Changing a minibinder against a BLUF domain-containing protein

The target was a BLUF domain-containing protein from Aquimarina.

Target sequence: MTTYEICYLSKASPCLTNDELKIVLEETTHFNNNNGITGVLLFSSGTFFQVLEGDETQITHLFYNKIMKDSRHSDIYTILQKSTKIPFFQGYSSKFVAIQNKIEINQIKEYIIKHNIQDDPKRFRRLLIPYLTTALTSSQAF

Starting minibinder: MDKEEEEKLKKFKKKQYDLYDNLLSRARDVKSDVDEPEIYILISAIKNLIDAGQPITLETMKEILHEAFDFTDDQFEKLIKQ

Co-folded model of the target and the binder:
Amino acid sequence: MTTYEICYLSKASPCLTNDELKIVLEETTHFNNNNGITGVLLFSSGTFFQVLEGDETQITHLFYNKIMKDSRHSDIYTILQKSTKIPFFQGYSSKFVAIQNKIEINQIKEYIIKHNIQDDPKRFRRLLIPYLTTALTSSQAF
Amino acid sequence: MDKEEEEKLKKFKKKQYDLYDNLLSRARDVKSDVDEPEIYILISAIKNLIDAGQPITLETMKEILHEAFDFTDDQFEKLIKQ
Repeated sequence: MTTYEICYLSKASPCLTNDELKIVLEETTHFNNNNGITGVLLFSSGTFFQVLEGDETQITHLFYNKIMKDSRHSDIYTILQKSTKIPFFQGYSSKFVAIQNKIEINQIKEYIIKHNIQDDPKRFRRLLIPYLTTALTSSQAF
Repeated sequence: MDKEEEEKLKKFKKKQYDLYDNLLSRARDVKSDVDEPEIYILISAIKNLIDAGQPITLETMKEILHEAFDFTDDQFEKLIKQ
């Protein structure tokens, strides 16, 4: 069975408050888990990074009709959009995760470094490790 | 912050931007399988951290290049030389 993946960066709205950020993380986690969508959402230094894995029709609809139109972020850059037989994050978690603390960031970083799958694991590593490592070195509390 | 301190902070940030732009622009010369878009994404992450007042050290950059891009110690030394 093939799985569809979309990976993107975006800039959070400069007006986004900490309370609104919490709502974004909770809404995204609840919706994706209720719809069989796995992946991650990371927020650090004004930047969102998200990976979505799941059914192609469902994920494409979510991305273009909801995520791309959401005013809580802008400057959306699509890094990756493809079908795969070996989804990268399904081996990490059976659910969608919003990353909110350094323990989780380190666990995902270690997974990405050690995980060798057939479908281009170097690209995910090269895209994610910079953001994960800079989030770990930040003195800002999550 | 007064105007003089604000200008000094701006100059410090620009020096940090220029340092990492210059250094990482040569990454493909040292390791040819690194893609240019991947380096620009790394530079963007570093600039965001600098803007947040959390500048990265050369040791942290070495860690990133090793873990994400498979740089060896010799390759890192070649990168920072100059």

All structures and binding effects described here were predicted by computation, and none was measured.

1. Changing binder Glu38 to Val, Glu67 to Val and Asp70 to Phe sent computed binding far down, so the starting design remained the template. These acids had formed salt bridges with target Arg123, Arg126, Lys109 and Arg125. The mutant could not be placed reliably, perhaps because hydrophobic side chains left those charges unpaired.

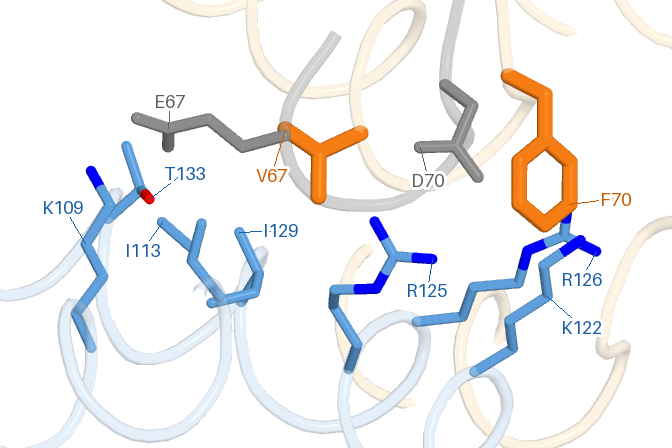
Glu67 to Val and Asp70 to Phe, laid onto the earlier pose near target Lys109 and Arg125, with old side chains gray, new ones orange and target residues blue. Only one of the repeated predictions is pictured each time, with dashes for its possible hydrogen bonds; the text goes by what most predictions agree on, which may be fewer bonds.

2. Ala68 to Val, in the binder's third helix, lowered computed binding sharply. Alanine had rested against target Ile129, and the mutant had no dependable pose. Valine branches close to the backbone and may have been too bulky here.

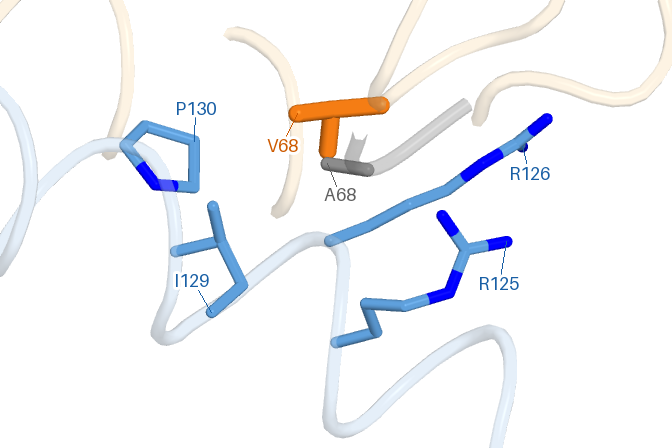
Ala68 to Val beside target Arg126, Ile129 and Pro130.

3. With Ala68 to Arg, computed binding fell steeply and the model found no convincing arrangement. Arginine probably crowded the spot at target Ile129 while bringing positive charge near target Arg125 and Arg126.

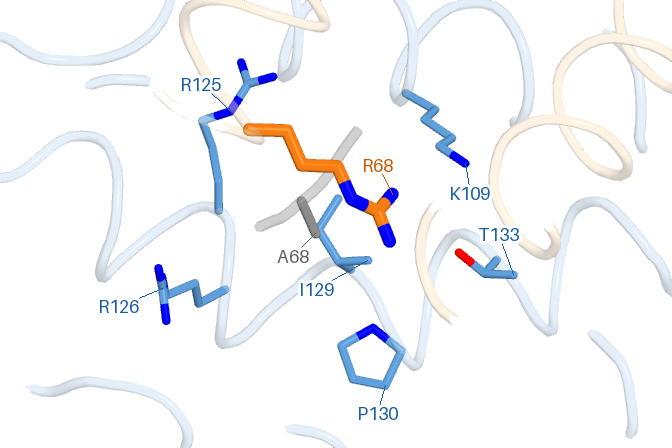
Ala68 to Arg among target Arg125, Arg126 and Ile129.

4. Ser44 to His, in the second helix, raised computed binding, and this mutant became the template. Serine had lacked a steady partner, whereas the histidine ring lay against target Tyr77. The binder also shifted, bringing its Leu49 onto target Pro130 and Tyr131, so the benefit may have extended beyond the ring contact.

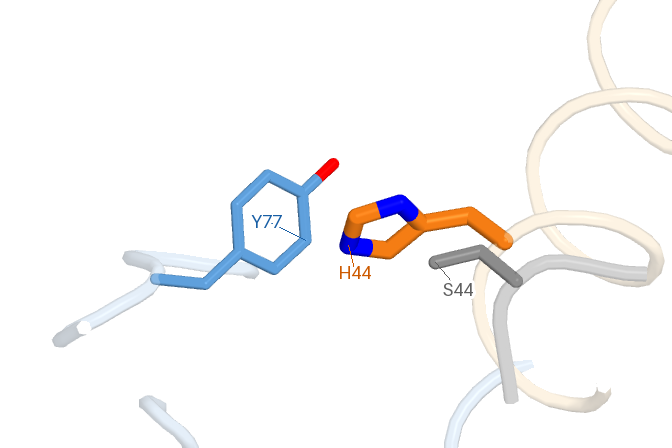
Ser44 to His by target Tyr77, with the old binder laid onto the new pose.

5. Computed binding dropped far below the template's with Glu63 to Val, Glu67 to Arg and Ala68 to Val, and the pose became uncertain. Both glutamates had paired with target Lys109, which arginine would tend to repel. However, Val68 had been damaging alone and could have sufficed.

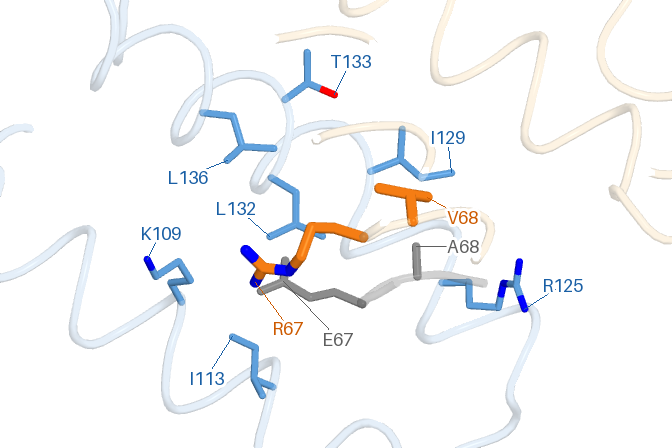
Glu67 to Arg and Ala68 to Val near target Lys109, Ile113 and Ile129.

6. His44 to Leu with Glu63 to Asp brought a large fall in computed binding. The binder shifted, and leucine only grazed target Leu9 instead of resting on target Tyr77. Aspartate kept the charge but lost the salt bridge to target Lys109, plausibly because it was shorter.

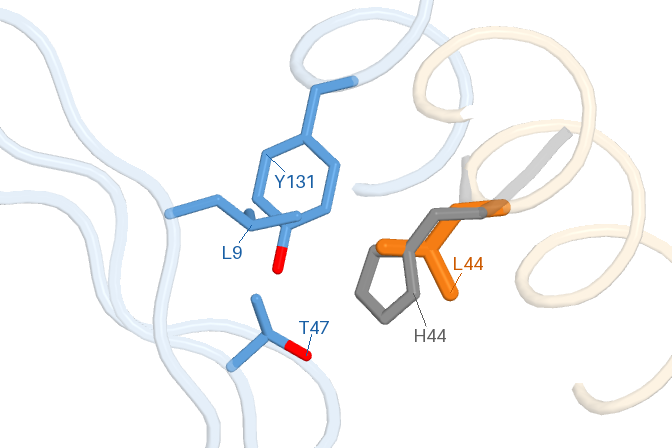
His44 to Leu near target Leu9 and Tyr131, with the old binder laid onto the new pose.

7. For Ala52 to Leu and Ala68 to Leu, computed binding went down heavily. Leu52 reached target Leu9 and Lys11, and Leu68 added packing on target Arg125 and Pro130, but binder Gln54 lost hydrogen bonds to target Ser45 and Ser138. The extra bulk may have disturbed the neighboring fit.

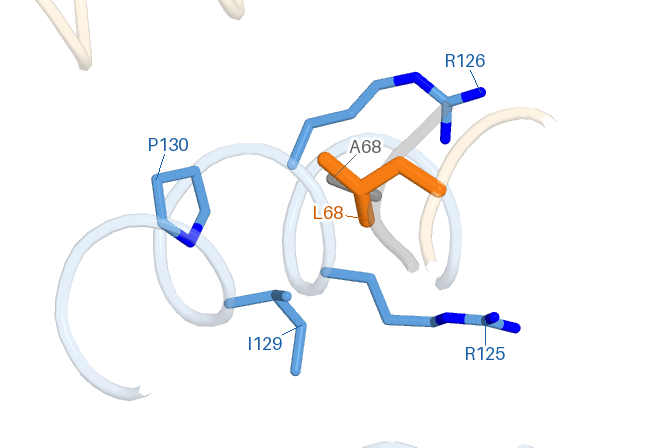
Ala68 to Leu against target Arg125, Arg126, Ile129 and Pro130.

8. Asn48 to Tyr, Ile56 to Leu and Phe69 to Asp together cut computed binding severely, leaving no trustworthy pose. Asn48 and Ile56 had made only glancing contacts, while Phe69 had lain against target Arg126. Losing that ring or crowding position 48 were both possible causes.

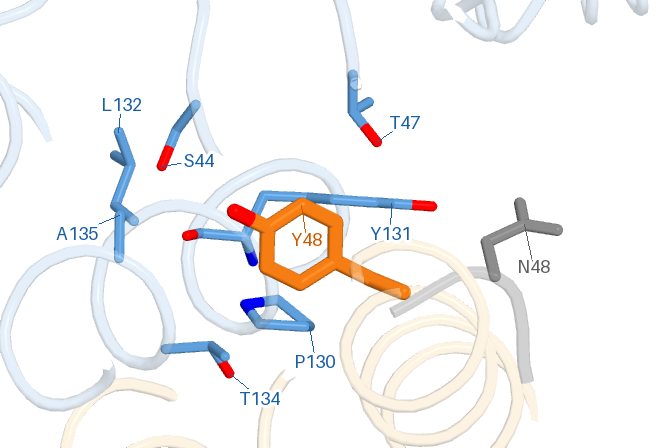
Asn48 to Tyr, laid onto the earlier pose near target Thr47 and Tyr131.

9. Computed binding held about level with Ala45 to Ile, Leu49 to Asn and Asp70 to Gly, and the template was kept. In a shifted pose, isoleucine extended alanine's packing to target Leu9 and Thr134, and asparagine traded hydrophobic contacts for a hydrogen bond to target Ser45. Glycine gave up the salt bridge to target Arg125. Gains and losses may have cancelled.

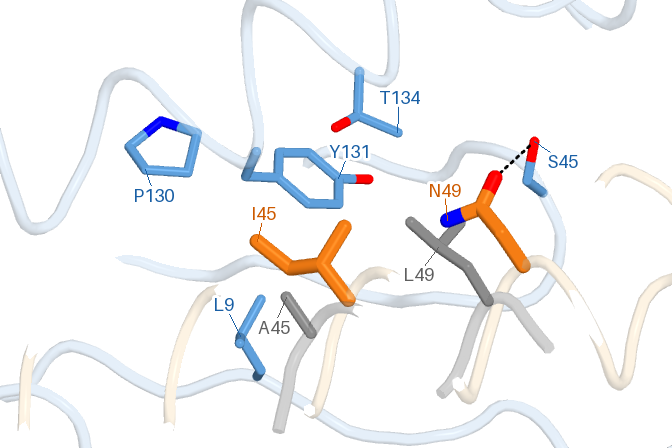
Ala45 to Ile and Leu49 to Asn near target Ser45 and Tyr131, with the old binder laid onto the new pose.

10. Tyr40 to Glu, Leu49 to Asn and Gln54 to Asn moved computed binding up, and all were carried forward. As the pose shifted, Asn49 hydrogen-bonded to target Ser45, Thr137 and the Thr134 backbone. Asn54, in a loop, kept glutamine's bond to target Ser138 and exchanged Ser45 for Ser139. Position 40 had no steady partner before or after. Amides seemed to suit this hydroxyl-rich patch, though no change was tested alone.

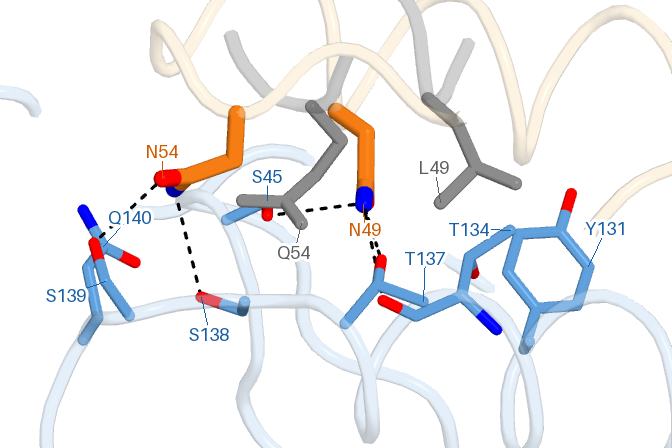
Gln54 to Asn and Leu49 to Asn near target Ser45, Thr134, Thr137, Ser138 and Ser139.

11. His44 to Arg and Asn48 to Gly lowered computed binding. In the new template, histidine had packed on target Leu9 and hydrogen-bonded to target Tyr131; arginine lay on target Tyr77 instead. Glycine lost asparagine's hydrogen bond to target Thr47 and may also have loosened the helix.

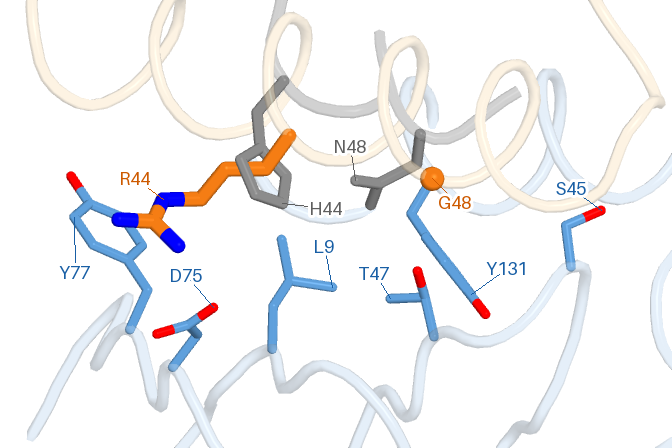
His44 to Arg and Asn48 to Gly near target Leu9, Thr47, Tyr77 and Tyr131.

12. A steep decline in computed binding followed Ala52 to Gly, Thr60 to Ser and Ile64 to Ser, and the mutant could not be positioned with confidence. Ala52 had touched target Ser45, Thr60 target Thr137, and Ile64 target Pro130 and Thr133. Each replacement was smaller, probably stripping away useful packing.

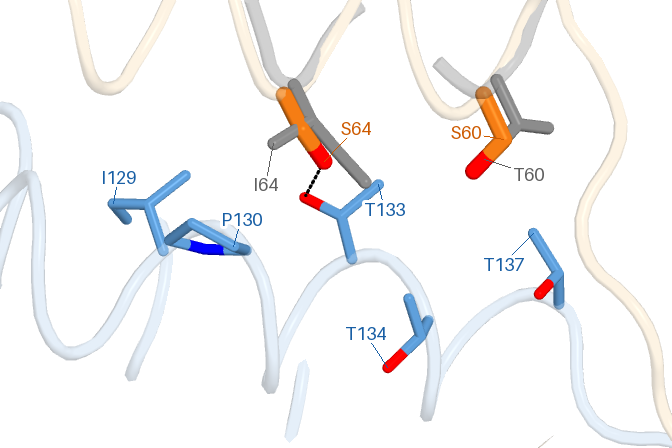
Ile64 to Ser and Thr60 to Ser facing target Pro130, Thr133 and Thr137.

13. With Asp33 to Ser and Glu38 to Asp, computed binding went far down. Asp38 preserved the salt bridge to target Arg126, but Ser33 lost the loop's hold on target Lys122 and Arg126. Binder Ile41 also slipped off target Ile79 and Tyr131, suggesting that the acids had helped seat the second helix.

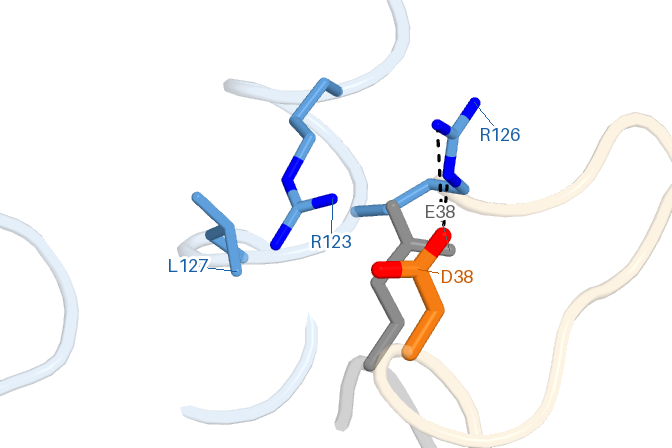
Glu38 to Asp near target Arg123, Arg126 and Leu127.

14. His44 to Tyr and Asn54 to Tyr greatly reduced computed binding. Tyr44 reached target Asp75 and Tyr77, and Tyr54 spread over target Gln140 to Phe142. Yet the original hydrogen bonds to target Tyr131, Ser138 and Ser139 vanished, and binder Ala45 left target Pro130 and Tyr131. The larger rings may have displaced better contacts.

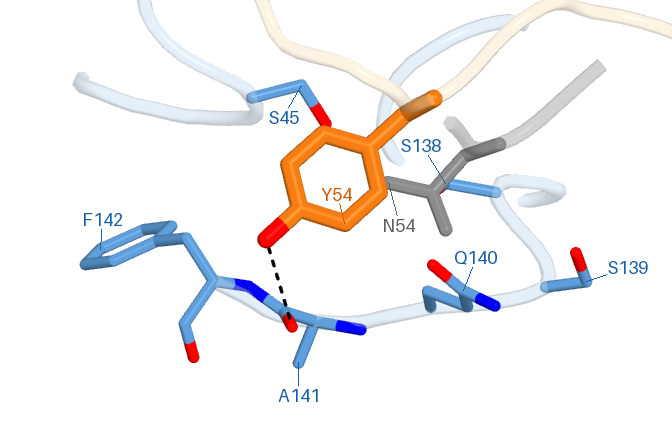
Asn54 to Tyr near target Ser45 and Ser138 through Phe142.

15. On its own, Glu67 to Val took computed binding down. Valine still touched target Ile113, but lost the salt bridge to target Lys109 and the backbone hydrogen bond to target Arg125. As a poor helix former, it may have disturbed the local backbone.

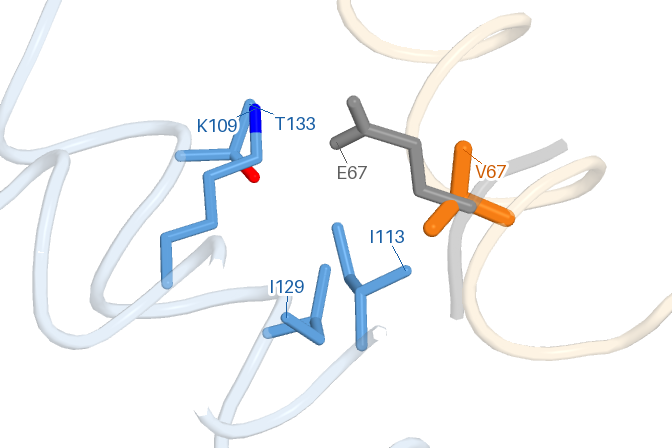
Glu67 to Val near target Lys109 and Ile113.

16. Ala45 to Ile alone left computed binding essentially unchanged and was not adopted. Isoleucine added target Leu9 to alanine's partners, Pro130 and Tyr131, but binder Ile41 and His44 lost interactions with target Tyr131. The extra packing apparently came at the neighbors' expense.

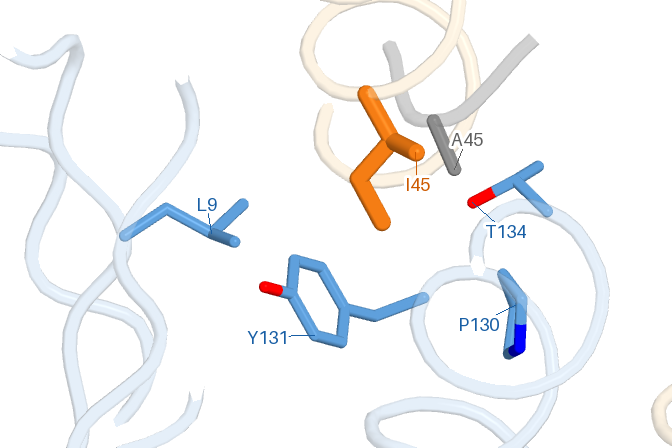
Ala45 to Ile against target Leu9, Pro130 and Tyr131.

17. Computed binding plunged with Leu42 to Lys, Glu63 to Lys and Asp70 to Asn, and no reliable pose emerged. Leu42 had covered target Pro130, while the acids had paired with target Lys109 and Arg125. Making the binder more positive probably worked against this basic surface.

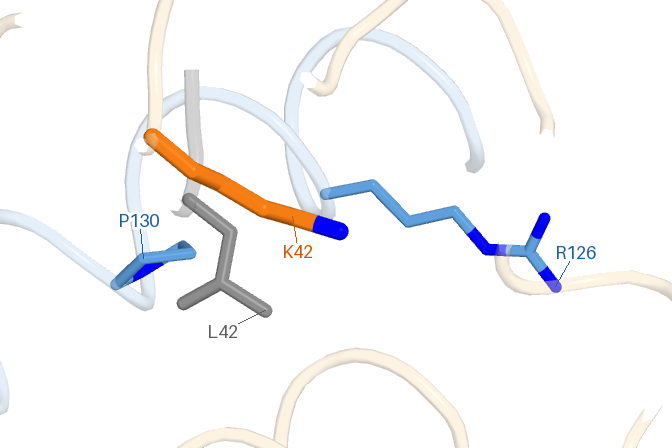
Leu42 to Lys near target Arg126 and Pro130.

18. Glu67 to Leu with Phe69 to Trp sent computed binding up and supplied the next template. Leucine gave up target Lys109 but kept the packing on target Ile113 and, unlike valine, the backbone bond to target Arg125. Tryptophan lay on target Arg126 as phenylalanine had, offering a broader ring. Binder Val34 also reached that arginine, while binder Asp35 and Glu38 gained salt bridges to target Arg123. Either change could have driven the rise.

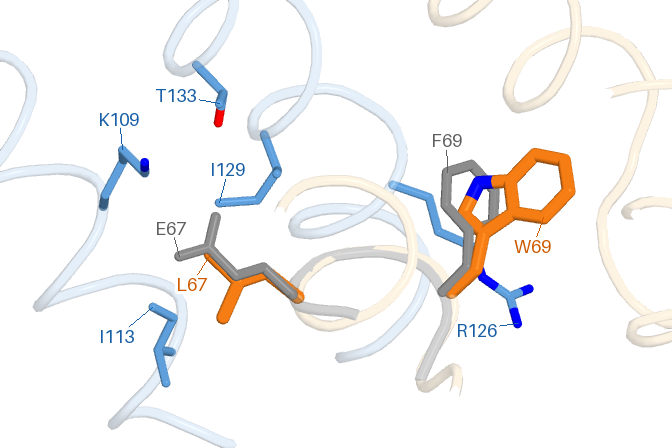
Glu67 to Leu and Phe69 to Trp near target Ile113, Arg126 and Ile129.

19. Asp35 to Glu, Pro37 to Gln and Trp69 to Phe brought computed binding down. Gln37 hydrogen-bonded to target Arg123 and the Ile79 backbone, which proline had only brushed, but Glu35 lost the salt bridge to target Arg123. Phe69 stayed on target Arg126, while binder Val34 left it. The new bonds apparently did not repay the losses.

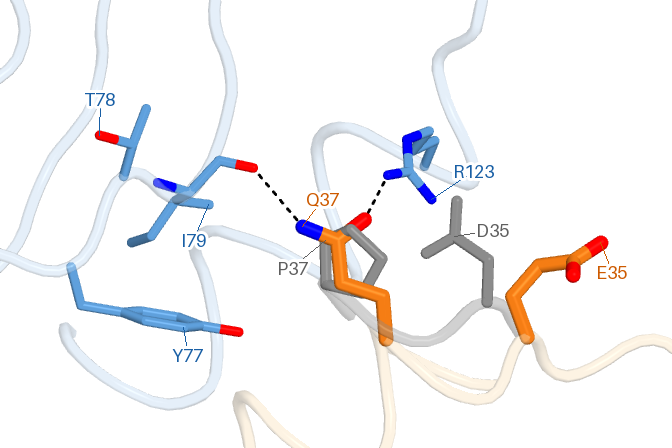
Pro37 to Gln and Asp35 to Glu near target Ile79 and Arg123.

The best design was mutant 18, with computed binding far above the start and a confidently predicted interface. It carried Glu40, His44, Asn49, Asn54, Leu67 and Trp69.

Final sequence: MDKEEEEKLKKFKKKQYDLYDNLLSRARDVKSDVDEPEIEILIHAIKNNIDAGNPITLETMKEILHLAWDFTDDQFEKLIKQ

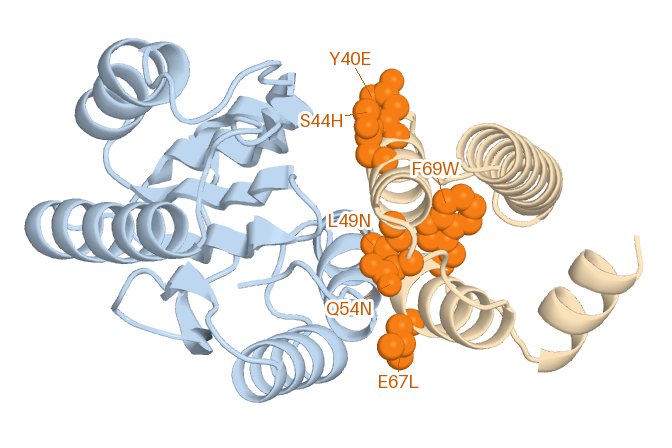
The final complex, with the target pale blue, the binder pale orange and the changed side chains as orange spheres.

The predictions favored acids at binder positions 33, 35, 38, 63 and 70, facing target Lys109, Lys122, Arg123, Arg125 and Arg126. They also favored hydrophobic packing from binder Ile41, Leu42, Ala45 and Ile64 around target Leu127, Pro130 and Tyr131, with Leu67 on target Ile113 and an aromatic ring at 69 on target Arg126. Histidine suited binder position 44, and asparagines at 48, 49 and 54 matched the target's serines and threonines. Many of these preferences rested on combined changes.

The clearest thing to avoid was enlarging binder Ala68. Valine at 67 was also unfavorable, and the grouped changes argued against adding positive charge, shortening Glu63, shrinking Ile64 or putting bulky residues at 52 and 54.